# Questions at the surface of a C51 peptidase domain

## The surface being covered

What does the binder cover? It covers a patchwork of loops, with parts of helices and strands between them, on a Peptidase C51 domain-containing protein from Pseudomonadota. Everything said here about structure and binding comes from computer prediction; nothing has been measured.

Target sequence: MPVDAAAVAKLQQACDKAAALYPNSCSHSVWYVIQQYLPNQPWMNANALMDHVQGQRHWRSVPASQVGALARGGALIVGGKKESGHGHVIVVYPGPDKAAGGYSYTRGGKTETLRTRGSYPPAMSTSLGGWPGARSKGDKTIWDPWASDAKFAQVTFWQLVQ

The binder is a 64-residue minibinder, and this is the first parent sequence: MSPDMRRFYRSLTPEQRRYLRAKLRENREFFASATSAEEKLDFMESIIAAWKWANGLDDNPFFN

In silico complex, binder last:
């Protein structure tokens, strides 16, 4: 499939701007990206957004294995997982697959390390908290926010379609 | 503050309130630009969720 350079550029620029505008809110950064395609999209928190995309004709479910190639072709793909409290949402960032992990963080007064592993598409992800896996301007992957094969298996991905 | 925001604030411990105030100050422009009480409350709740995760009280690292 030929790469649609204009679509890729639009997606990349939307993600870059969203991460700069909303570094501390995953739902607002994803909402900003969606608005570049659907100007009337209202803001929703992450759990509500995941329910919303599931119910809309404009969004189709796509397997995690396909999202990298689709985003490199310029497709807007929102990923996320609901939680009993606050969920998390991301946009698949166009680019080659890369290793997840490779950073340390402090939690409960202890330093923990997430070692490099696997190969996954890049992500745009923003977050208020101190979990670095949820903070990516394309430098981390779609796996990093959840940092668990079990949790990542529950993440669903939705492509905006006409 | 809306009634829901005031109620949420009152539910917090003194330590949580101090943390919340500091984070709202750090994010003053974002918080002021949020147009609805729902957006503002969601952000306040997210700050406390972040506090819980950082203190090992909740395994969910996500906020809003």
């Amino acid at each position: 499939m030929p790469v649609d350079a204009a679509a890729v550029a639009k997606l990349q620029q939307a993600c870059d701007k969203a991460a700069a505008l909303y570094p501390n809110s995953c739902s607002h950064s994803v909402w900003y990206v969606i608005q570049q395609y659907l100007p009337n999209q209202p803001w929703m928190n992450a759990n509500a957004l995941m329910d919303h995309v599931q119910g809309q004709r404009h969004w189709r479910s796509v397997p995690a294995s396909q999202v990298g190639a689709l985003a490199r072709g310029g497709a807007l793909i929102v990923g996320g997982k609901k939680e009993s409290g606050h969920g998390h949402v991301i946009v698949v960032y166009p680019g080659p697959d890369k290793a997840a992990g490779g950073y340390s963080y402090t939690r409960g007064g202890k330093t923990e390390t997430l070692r490099t592993r696997g190969s996954y598409p890049p992500a745009m992800s923003t977050s208020l908290g101190g979990w670095p896996g949820a903070r990516s301007k394309g430098d981390k992957t779609i796996w990093d926010p959840w940092a668990s094969d079990a949790k990542f298996a529950q993440v669903t991905f939705w492509q905006l379609v006409q | 503050m809306s009634p829901d925001m005031r109620r949420f604030y009152r539910s917090l411990t003194p330590e949580q309130r101090r943390y919340l105030r500091a984070k709202l100050r750090e994010n003053r422009e974002f918080f002021a630009s949020a147009t609805s009480a729902e957006e503002k409350l969601d952000f306040m709740e997210s700050i406390i969720a972040a506090w819980k995760w950082a203190n090992g009280l909740d395994d969910n690292p996500f906020f809003n």

Which residues matter on each side? On the target, one region gathers Y22, N24, S25 and H28 near W43. Another runs through the loop from E83 to G87 and on to H88. A third includes R107 and G108, the loop from S127 to W131, and the nearby A134, P145 and W146.

The binder meets this surface with helix 2, helix 3 and a C-terminal tail. In the starting model, binder W53 packs against target Y105, R107, G130 and W131, while binder D59 forms a salt bridge with target R107. Binder F62 reaches target G87, H88, A134, P145 and W146. Each mutant below is compared with the parent sequence of its moment, and its mutations are kept only if it becomes the new parent.

## Helix 3 across W43 and L128

Binder D42 sits on helix 3, against target W43. In short, what is the expected effect of D42A on binding?

It is expected to diminish binding, so the parent sequence stays. A42 has no lasting contact with the target in the model. The likely reason is that alanine is too small to replace the lost contact with W43.

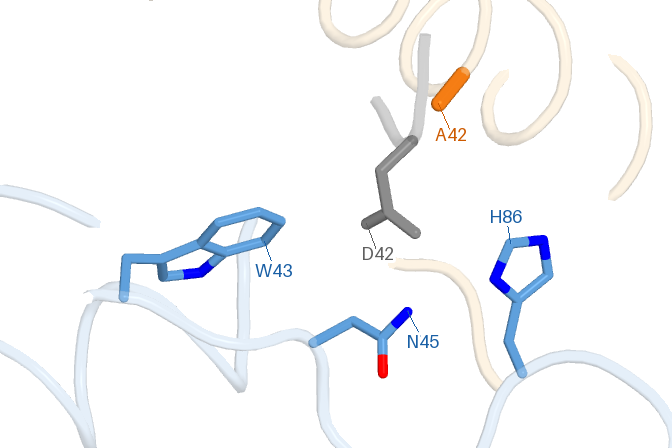
Close-up of D42A, with the old side chain in gray, the new one in orange and target residues W43, N45 and H86 in blue. The close-ups each come from a single predicted structure, whose polar contacts are dashed; the discussion ignores those that don't recur across predictions.

The next mutant joins F43E/I47V/A50V/N64R. Binder F43 and I47 both pack against target L128, and A50 lightly touches L128 and G129. At the end of the tail, the N64 side chain hydrogen-bonds to target S25 and S27, and its backbone also bonds to S27. Is binding gained or reduced?

Reduced, and by a wide margin, according to the prediction; the parent sequence is kept. The model gives no reliable placement for this mutant, so its new contacts cannot be read. F43E does put a charge where an aromatic ring met a leucine, which may contribute, but four mutations changed together and none can be singled out.

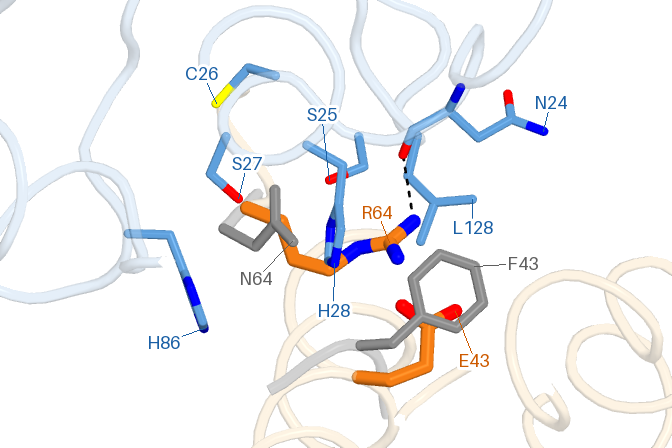
Close-up of N64R and F43E, with target residues N24, S25, C26, S27, H28, H86 and L128.

Now consider E38A/E39Q/A50R/D58E. Binder E38 and E39 both lie against target W43, and E39 also hydrogen-bonds to target H28. A50 makes light contact with L128 and G129, while the backbone of D58 bonds to target R107. Is this mutant predicted to bind at least as well as the parent sequence?

No, it is predicted to fall short, and the parent stays. A38 loses its hold on W43, and Q39 keeps W43 but not the bond to H28. R50 packs more fully against L128 and G129, and E58 keeps the backbone bond to R107. Elsewhere, binder W53 loses Y105, although F30 gains S25 and N64 gains a backbone bond to C26. Perhaps the lost contacts outweigh the new ones, but the share of each mutation is unknown.

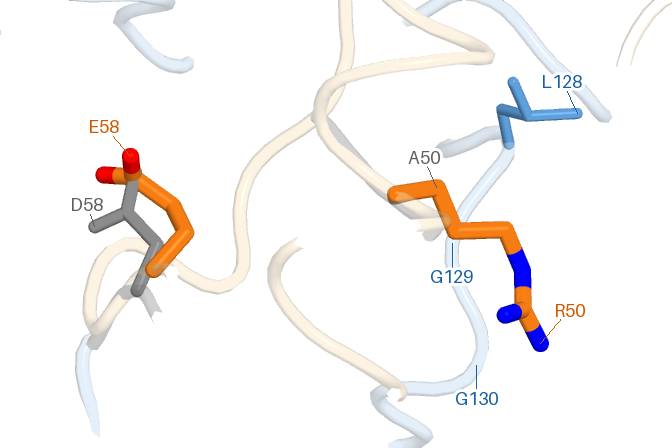
Close-up of A50R and D58E, with target residues L128, G129 and G130.

What is the expected effect of F30Y/E38D/I47L/N64P on binding? Binder F30, on helix 2, packs against target Y22 and H28. E38 touches W43, I47 touches L128, and N64 holds S25 and S27 through hydrogen bonds.

This combination is expected to diminish binding, and none of it is carried forward. Y30 gains a hydrogen bond to H28 but loses Y22. D38 has no lasting contact, L47 still meets L128, and P64 packs against H86 instead of bonding to the serines. Proline's side chain cannot form hydrogen bonds, so the change at the tail may be part of the cost, though the mutations are not separated here.

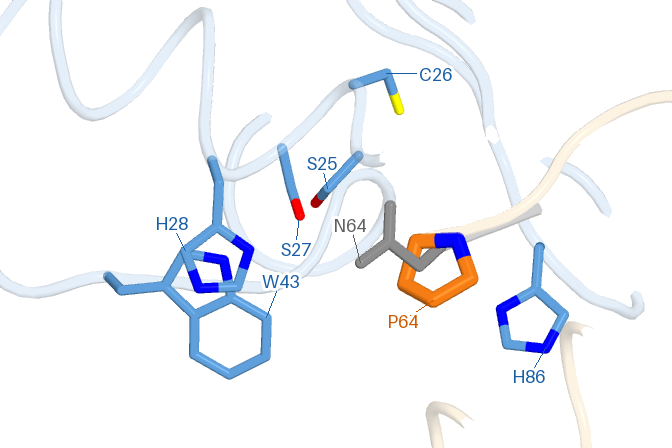
Close-up of N64P, with target residues S25, C26, S27, H28, W43 and H86.

Is binding gained or reduced with E38D alone, where binder E38 packs against target W43?

Neither; it is predicted to stay about the same, and the parent sequence is retained. D38 touches W43 only lightly. Aspartate keeps the negative charge on a shorter side chain, which may be why so little changes. This also makes E38D an unlikely sole cause of the previous mutant's loss.

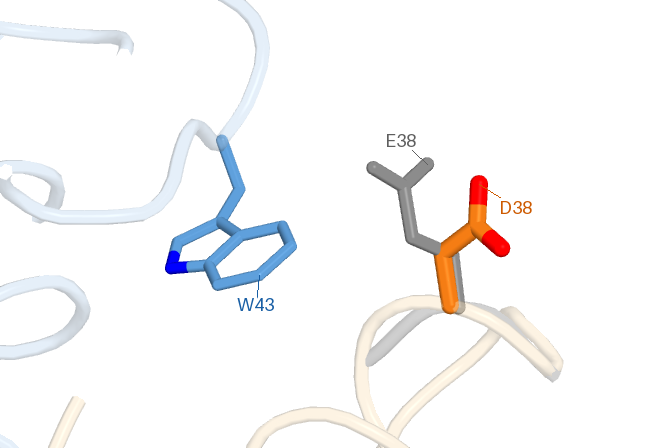
Close-up of E38D, with target residue W43.

Suppose the need is for a binder at least as good as the parent sequence. Does I47W clear that bar, given that binder I47 already packs against target L128?

No, the prediction puts it below the parent, which remains in place. W47 still packs against L128, but the surroundings rearrange: binder F43 leaves L128 for H28, and N27 loses its hydrogen bond to target N24. N64 gains a backbone bond to C26. Tryptophan is much larger than isoleucine, so crowding is a plausible reason.

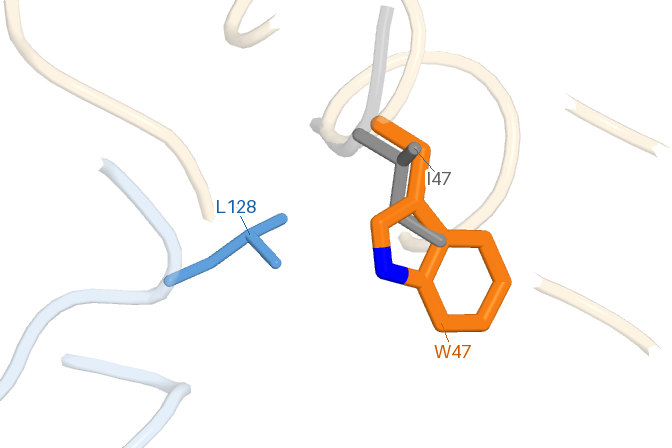
Close-up of I47W, with target residue L128.

What should be expected of D42S/E45A/I47F/F62I? Binder D42 meets target W43, E45 lightly touches H86, and I47 packs against L128. F62, in the tail, spans G87, H88, A134, P145 and W146.

Diminished binding is expected, and the parent sequence stays. S42 leaves W43 and only grazes N45 and H86. A45 makes a backbone bond to H86, and F47 keeps L128. I62 retains only P145 and W146. F30 gains S25, while N60 loses its bond to the backbone of H86. The narrower reach of I62 may matter, since isoleucine lacks an aromatic ring, but this mutant cannot isolate it.

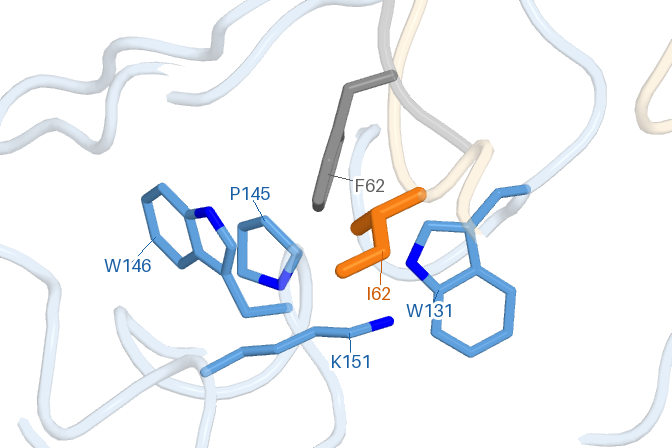
Close-up of F62I, with the old binder laid onto the new pose and target residues W131, P145, W146 and K151.

With A50V on its own, is binding gained or reduced? Binder A50 has only light contact with target L128 and G129.

Reduced, by prediction, so alanine is kept. Yet V50 packs more firmly against both L128 and G129, so the contact list does not explain the loss. Valine is bulkier than alanine, and one possibility is that this part of helix 3 has little room to spare.

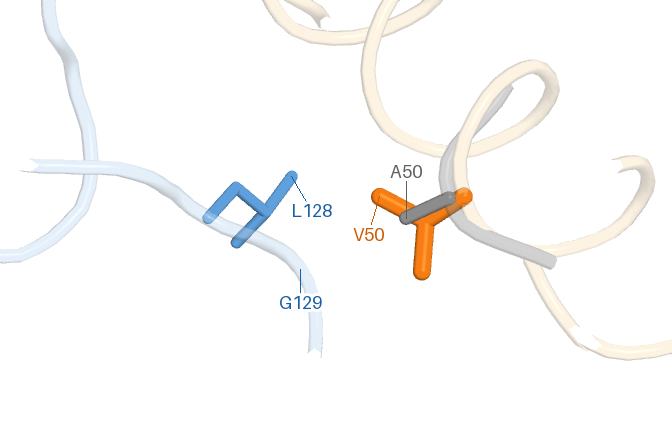
Close-up of A50V, with target residues L128 and G129.

## The tail, and helix 3 again

Binder F63 is next to last in the chain and packs against target L128 and G129. Does the F63A mutant at least equal the parent sequence?

Yes, and it is predicted to surpass it by a wide margin. F63A is carried forward in the new parent sequence. A63 keeps L128 but gives up G129, so added contact cannot be the explanation. The large aromatic side chain may simply have been a poor fit here, where a small one suffices.

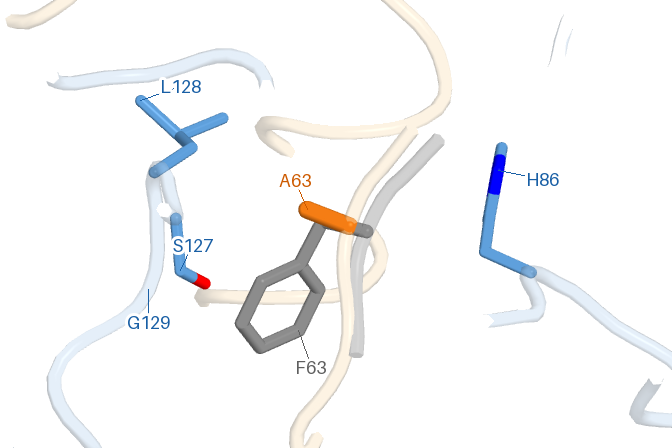
Close-up of F63A, with target residues H86, S127, L128 and G129.

What is the expected effect of F43L on binding, with binder F43 packed against target L128?

It is expected to diminish binding; the parent sequence, with A63, stays. L43 only grazes L128, even though E38 gains contact with W43. Leucine is smaller and not aromatic, which probably explains the weaker contact.

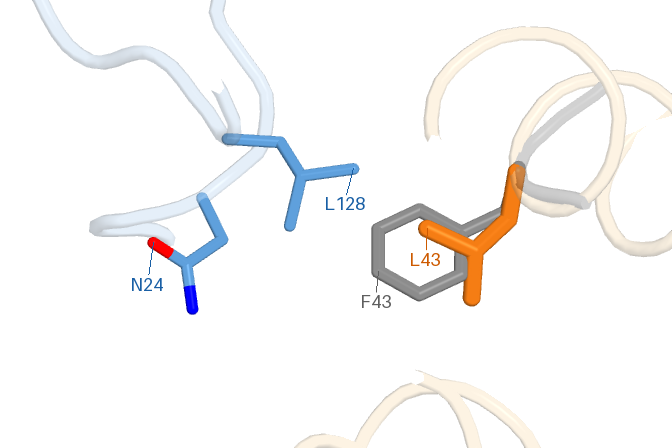
Close-up of F43L, with target residues N24 and L128.

Is binding gained or reduced with I47M/A50G/A54G/F62M? In this parent, binder I47 and A50 both pack against target L128. A54 shares a backbone-to-backbone hydrogen bond with G108, and F62 spans G87, H88, A134, P145 and W146.

Reduced, and the predicted drop is large; none of the four is kept. M47 holds L128 and G54 keeps its backbone bond, but G50 slips to a light touch on G129. M62 loses G87 and W146. D42 gains a hydrogen bond to H86, and F43 gains N24. Glycine tends to loosen helices, so two glycines in helix 3 may contribute, alongside the loss of the F62 ring.

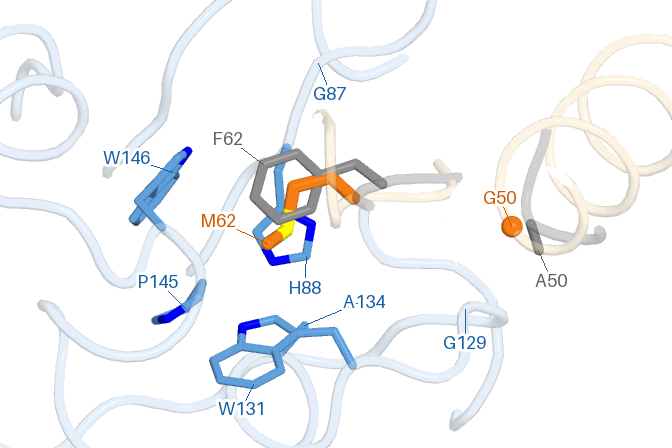
Close-up of F62M and A50G, with target residues G87, H88, G129, W131, A134, P145 and W146.

Would F43M serve at least as well as the parent sequence, whose F43 packs against target L128?

No, it is predicted to fall short, and F43 remains. M43 keeps no lasting contact with the target. Methionine is flexible and has no aromatic ring, so it may not hold the same place.

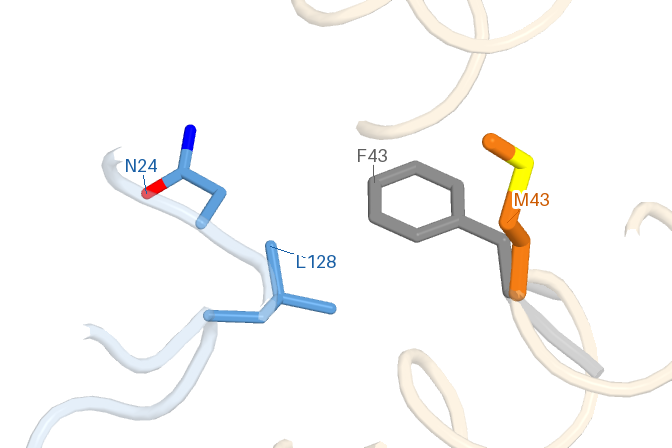
Close-up of F43M, with target residues N24 and L128.

What is to be expected from E39N/D42P/F43V/N60T? Binder E39 bonds to target H28 and packs against W43, D42 also meets W43, and F43 meets L128. The N60 side chain hydrogen-bonds to the backbone of H86.

Much weaker binding is expected, and the parent sequence is unchanged. The whole binder shifts. N39 bonds to N45 instead, P42 grazes G85 and H86, V43 grazes L128, and T60 grazes K151. F30 loses Y22, and F62 loses G87 and H88. New contacts from S33 to H28, A34 to W43 and S46 to H86 do not appear to compensate. Proline often disrupts a helix, so D42P is a plausible contributor, but not a proven one.

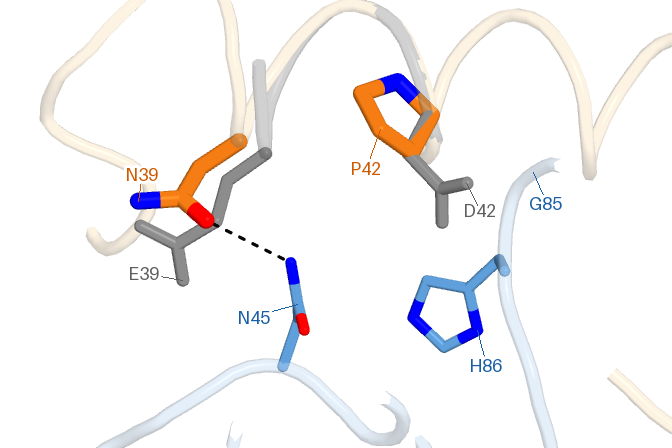
Close-up of E39N and D42P, with the old binder laid onto the new pose and target residues N45, G85 and H86.

Is binding gained or reduced with F30H/E39Q/I47V/G56A? Binder F30 now packs against target Y22, S25 and H28. E39 holds H28 and W43, I47 holds L128, and G56 lightly touches R107.

Reduced, the prediction says, and the parent stays. H30 keeps only H28. Q39 keeps W43 but loses its bond to H28, V47 still meets L128, and A56 packs more fully against R107. Histidine is smaller and more polar than phenylalanine, which may explain the narrower contact at position 30; the total loss belongs to the group.

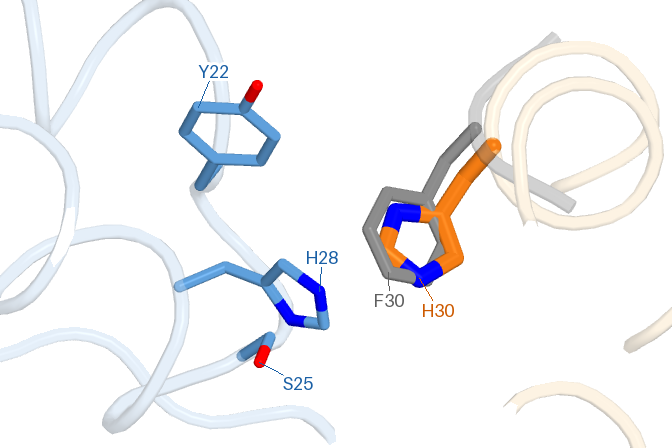
Close-up of F30H, with target residues Y22, S25 and H28.

## Around H28, H86 and R107

The next mutant is A34L/E45Q/S46Q/N60S. Binder A34 lies in a loop without lasting contact. E45 lightly touches target H86, S46 lightly touches H86 and L128, and N60 bonds to the backbone of H86. Does this mutant reach the level of the parent sequence?

Yes, and it is predicted to surpass it, so all four mutations enter the new parent sequence. L34 packs against H28, Q46 packs against H86, and S60 bonds to E83, while Q45 has no lasting contact. E38 gains W43, F43 gains N24, and the D59 backbone bonds to K151. In exchange, D59 loses its salt bridge with R107 and A63 loses L128. The longer side chains at 34 and 46 may help by reaching the two histidines, but the gain cannot be divided among the four.

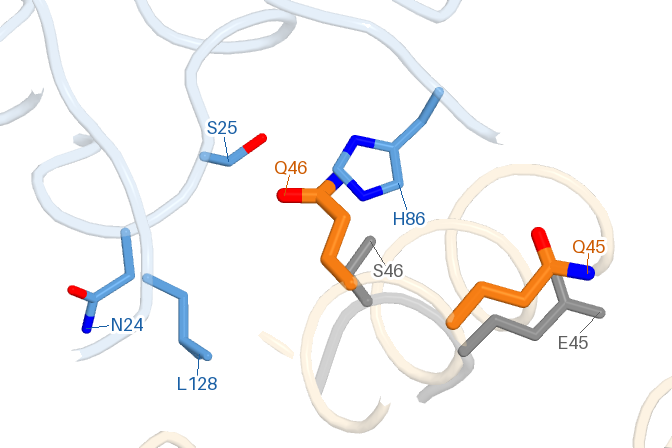
Close-up of S46Q and E45Q, with target residues N24, S25, H86 and L128.

What is the expected effect of D58S on binding, when the backbone of binder D58 hydrogen-bonds to target R107?

It is expected to enhance binding, and S58 joins the parent sequence. The backbone bond to R107 is still there. That shows why the swap is tolerated, but the contacts do not show why it improves the prediction.

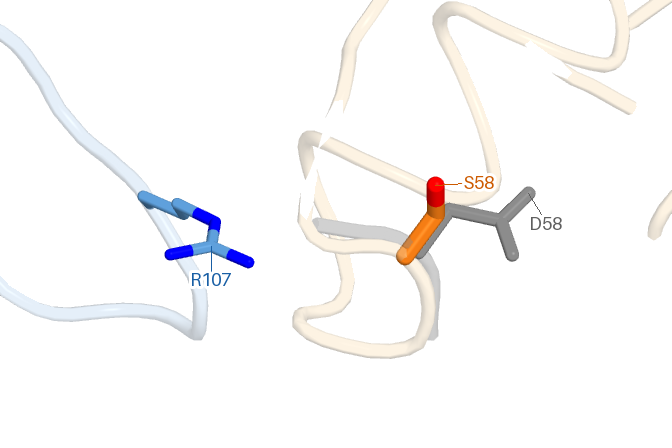
Close-up of D58S, with target residue R107.

## F62 between H88 and W146

In the current parent, binder F62 packs against target G87, H88, A134, P145 and W146, and shares a backbone-to-backbone hydrogen bond with G87. Is binding gained or reduced with F62V?

Reduced, according to the prediction; F62 is kept. V62 holds H88, A134 and P145 but loses G87 and W146. A50 loses L128, and N64 loses a backbone bond to S84. D42 gains a bond to H86 and P61 gains W146. Valine is smaller and has no aromatic ring, the probable reason it covers less of the surface.

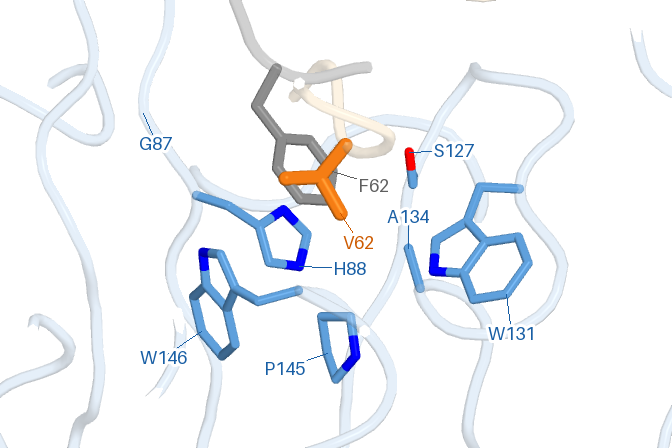
Close-up of F62V, with target residues G87, H88, S127, W131, A134, P145 and W146.

Can a polar side chain do the same work? Binder F62 makes the same contacts as before; does F62Q at least match the parent sequence?

No, it is predicted to fall short, and the parent sequence stands. Q62 hydrogen-bonds to H88 and S127, but packs only against H88. A50 again loses L128 and N64 loses S84, while D42 gains H86. The new hydrogen bonds probably do not repay the loss of a broad nonpolar contact.

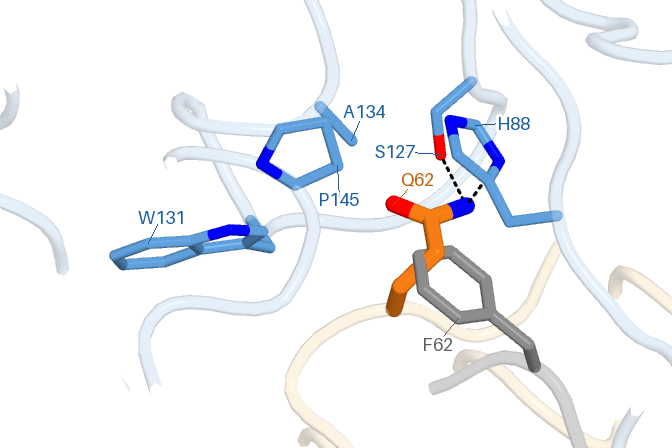
Close-up of F62Q, with the old binder laid onto the new pose and target residues H88, S127, W131, A134 and P145.

## The whole interface

Which design stands at the end? The best is the parent sequence carrying A34L/E45Q/S46Q/D58S/N60S/F63A, predicted to be far better than the starting design.

Final sequence: MSPDMRRFYRSLTPEQRRYLRAKLRENREFFASLTSAEEKLDFMQQIIAAWKWANGLSDSPFAN

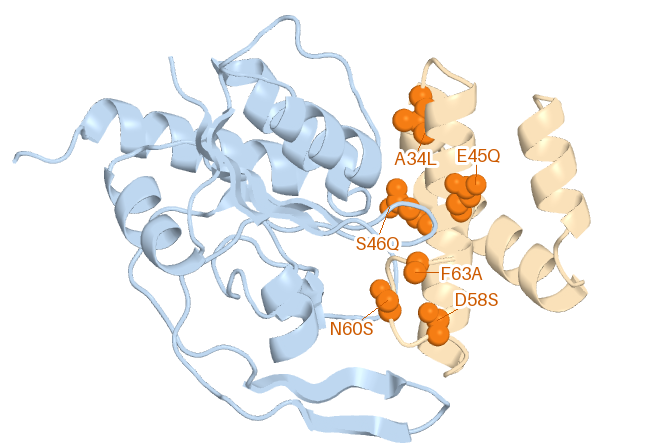
The whole final complex, with the target in pale blue, the binder in pale orange and the side chains that differ from the start shown as orange spheres.

What does this target want from a binder? The predictions favor an aromatic side chain at binder position 62, to cover target G87, H88, A134, P145 and W146. Valine and glutamine each lose ground there alone, and isoleucine and methionine do so in company. Position 43 also favors phenylalanine, beside target N24 and L128: leucine and methionine are each predicted to be worse.

What suits the rest of helix 3? Isoleucine at 47 is favored over tryptophan, and no group replacing it with another nonpolar residue improves the prediction. Alanine at 50 is favored over valine, while arginine and glycine appear only in losing groups. Near target W43, D42 is favored over alanine. E38 can become aspartate at little predicted cost, which suggests some freedom there. E39, which also reaches H28, is best kept, though its replacements were never tested alone.

Where is there room to change? A small residue at 63 and serine at 58 are each favored on their own. Leucine at 34, glutamine at 45 and 46, and serine at 60 are favored only as a set. F30 and N64 are sensible to retain, but the evidence comes from groups. W53 makes wide contact with Y105, R107, G130 and W131 and was never varied, so its importance is inferred from contact alone.

What should be avoided? The predictions speak against trimming the rings at 43 and 62, and against adding bulk at 47 or 50. They also advise caution with proline or glycine in helix 3, where the evidence is mixed with other changes. Finally, more contact is not always better: A50V gains contact and is predicted to be worse, while F63A gives some up and is predicted to be far better.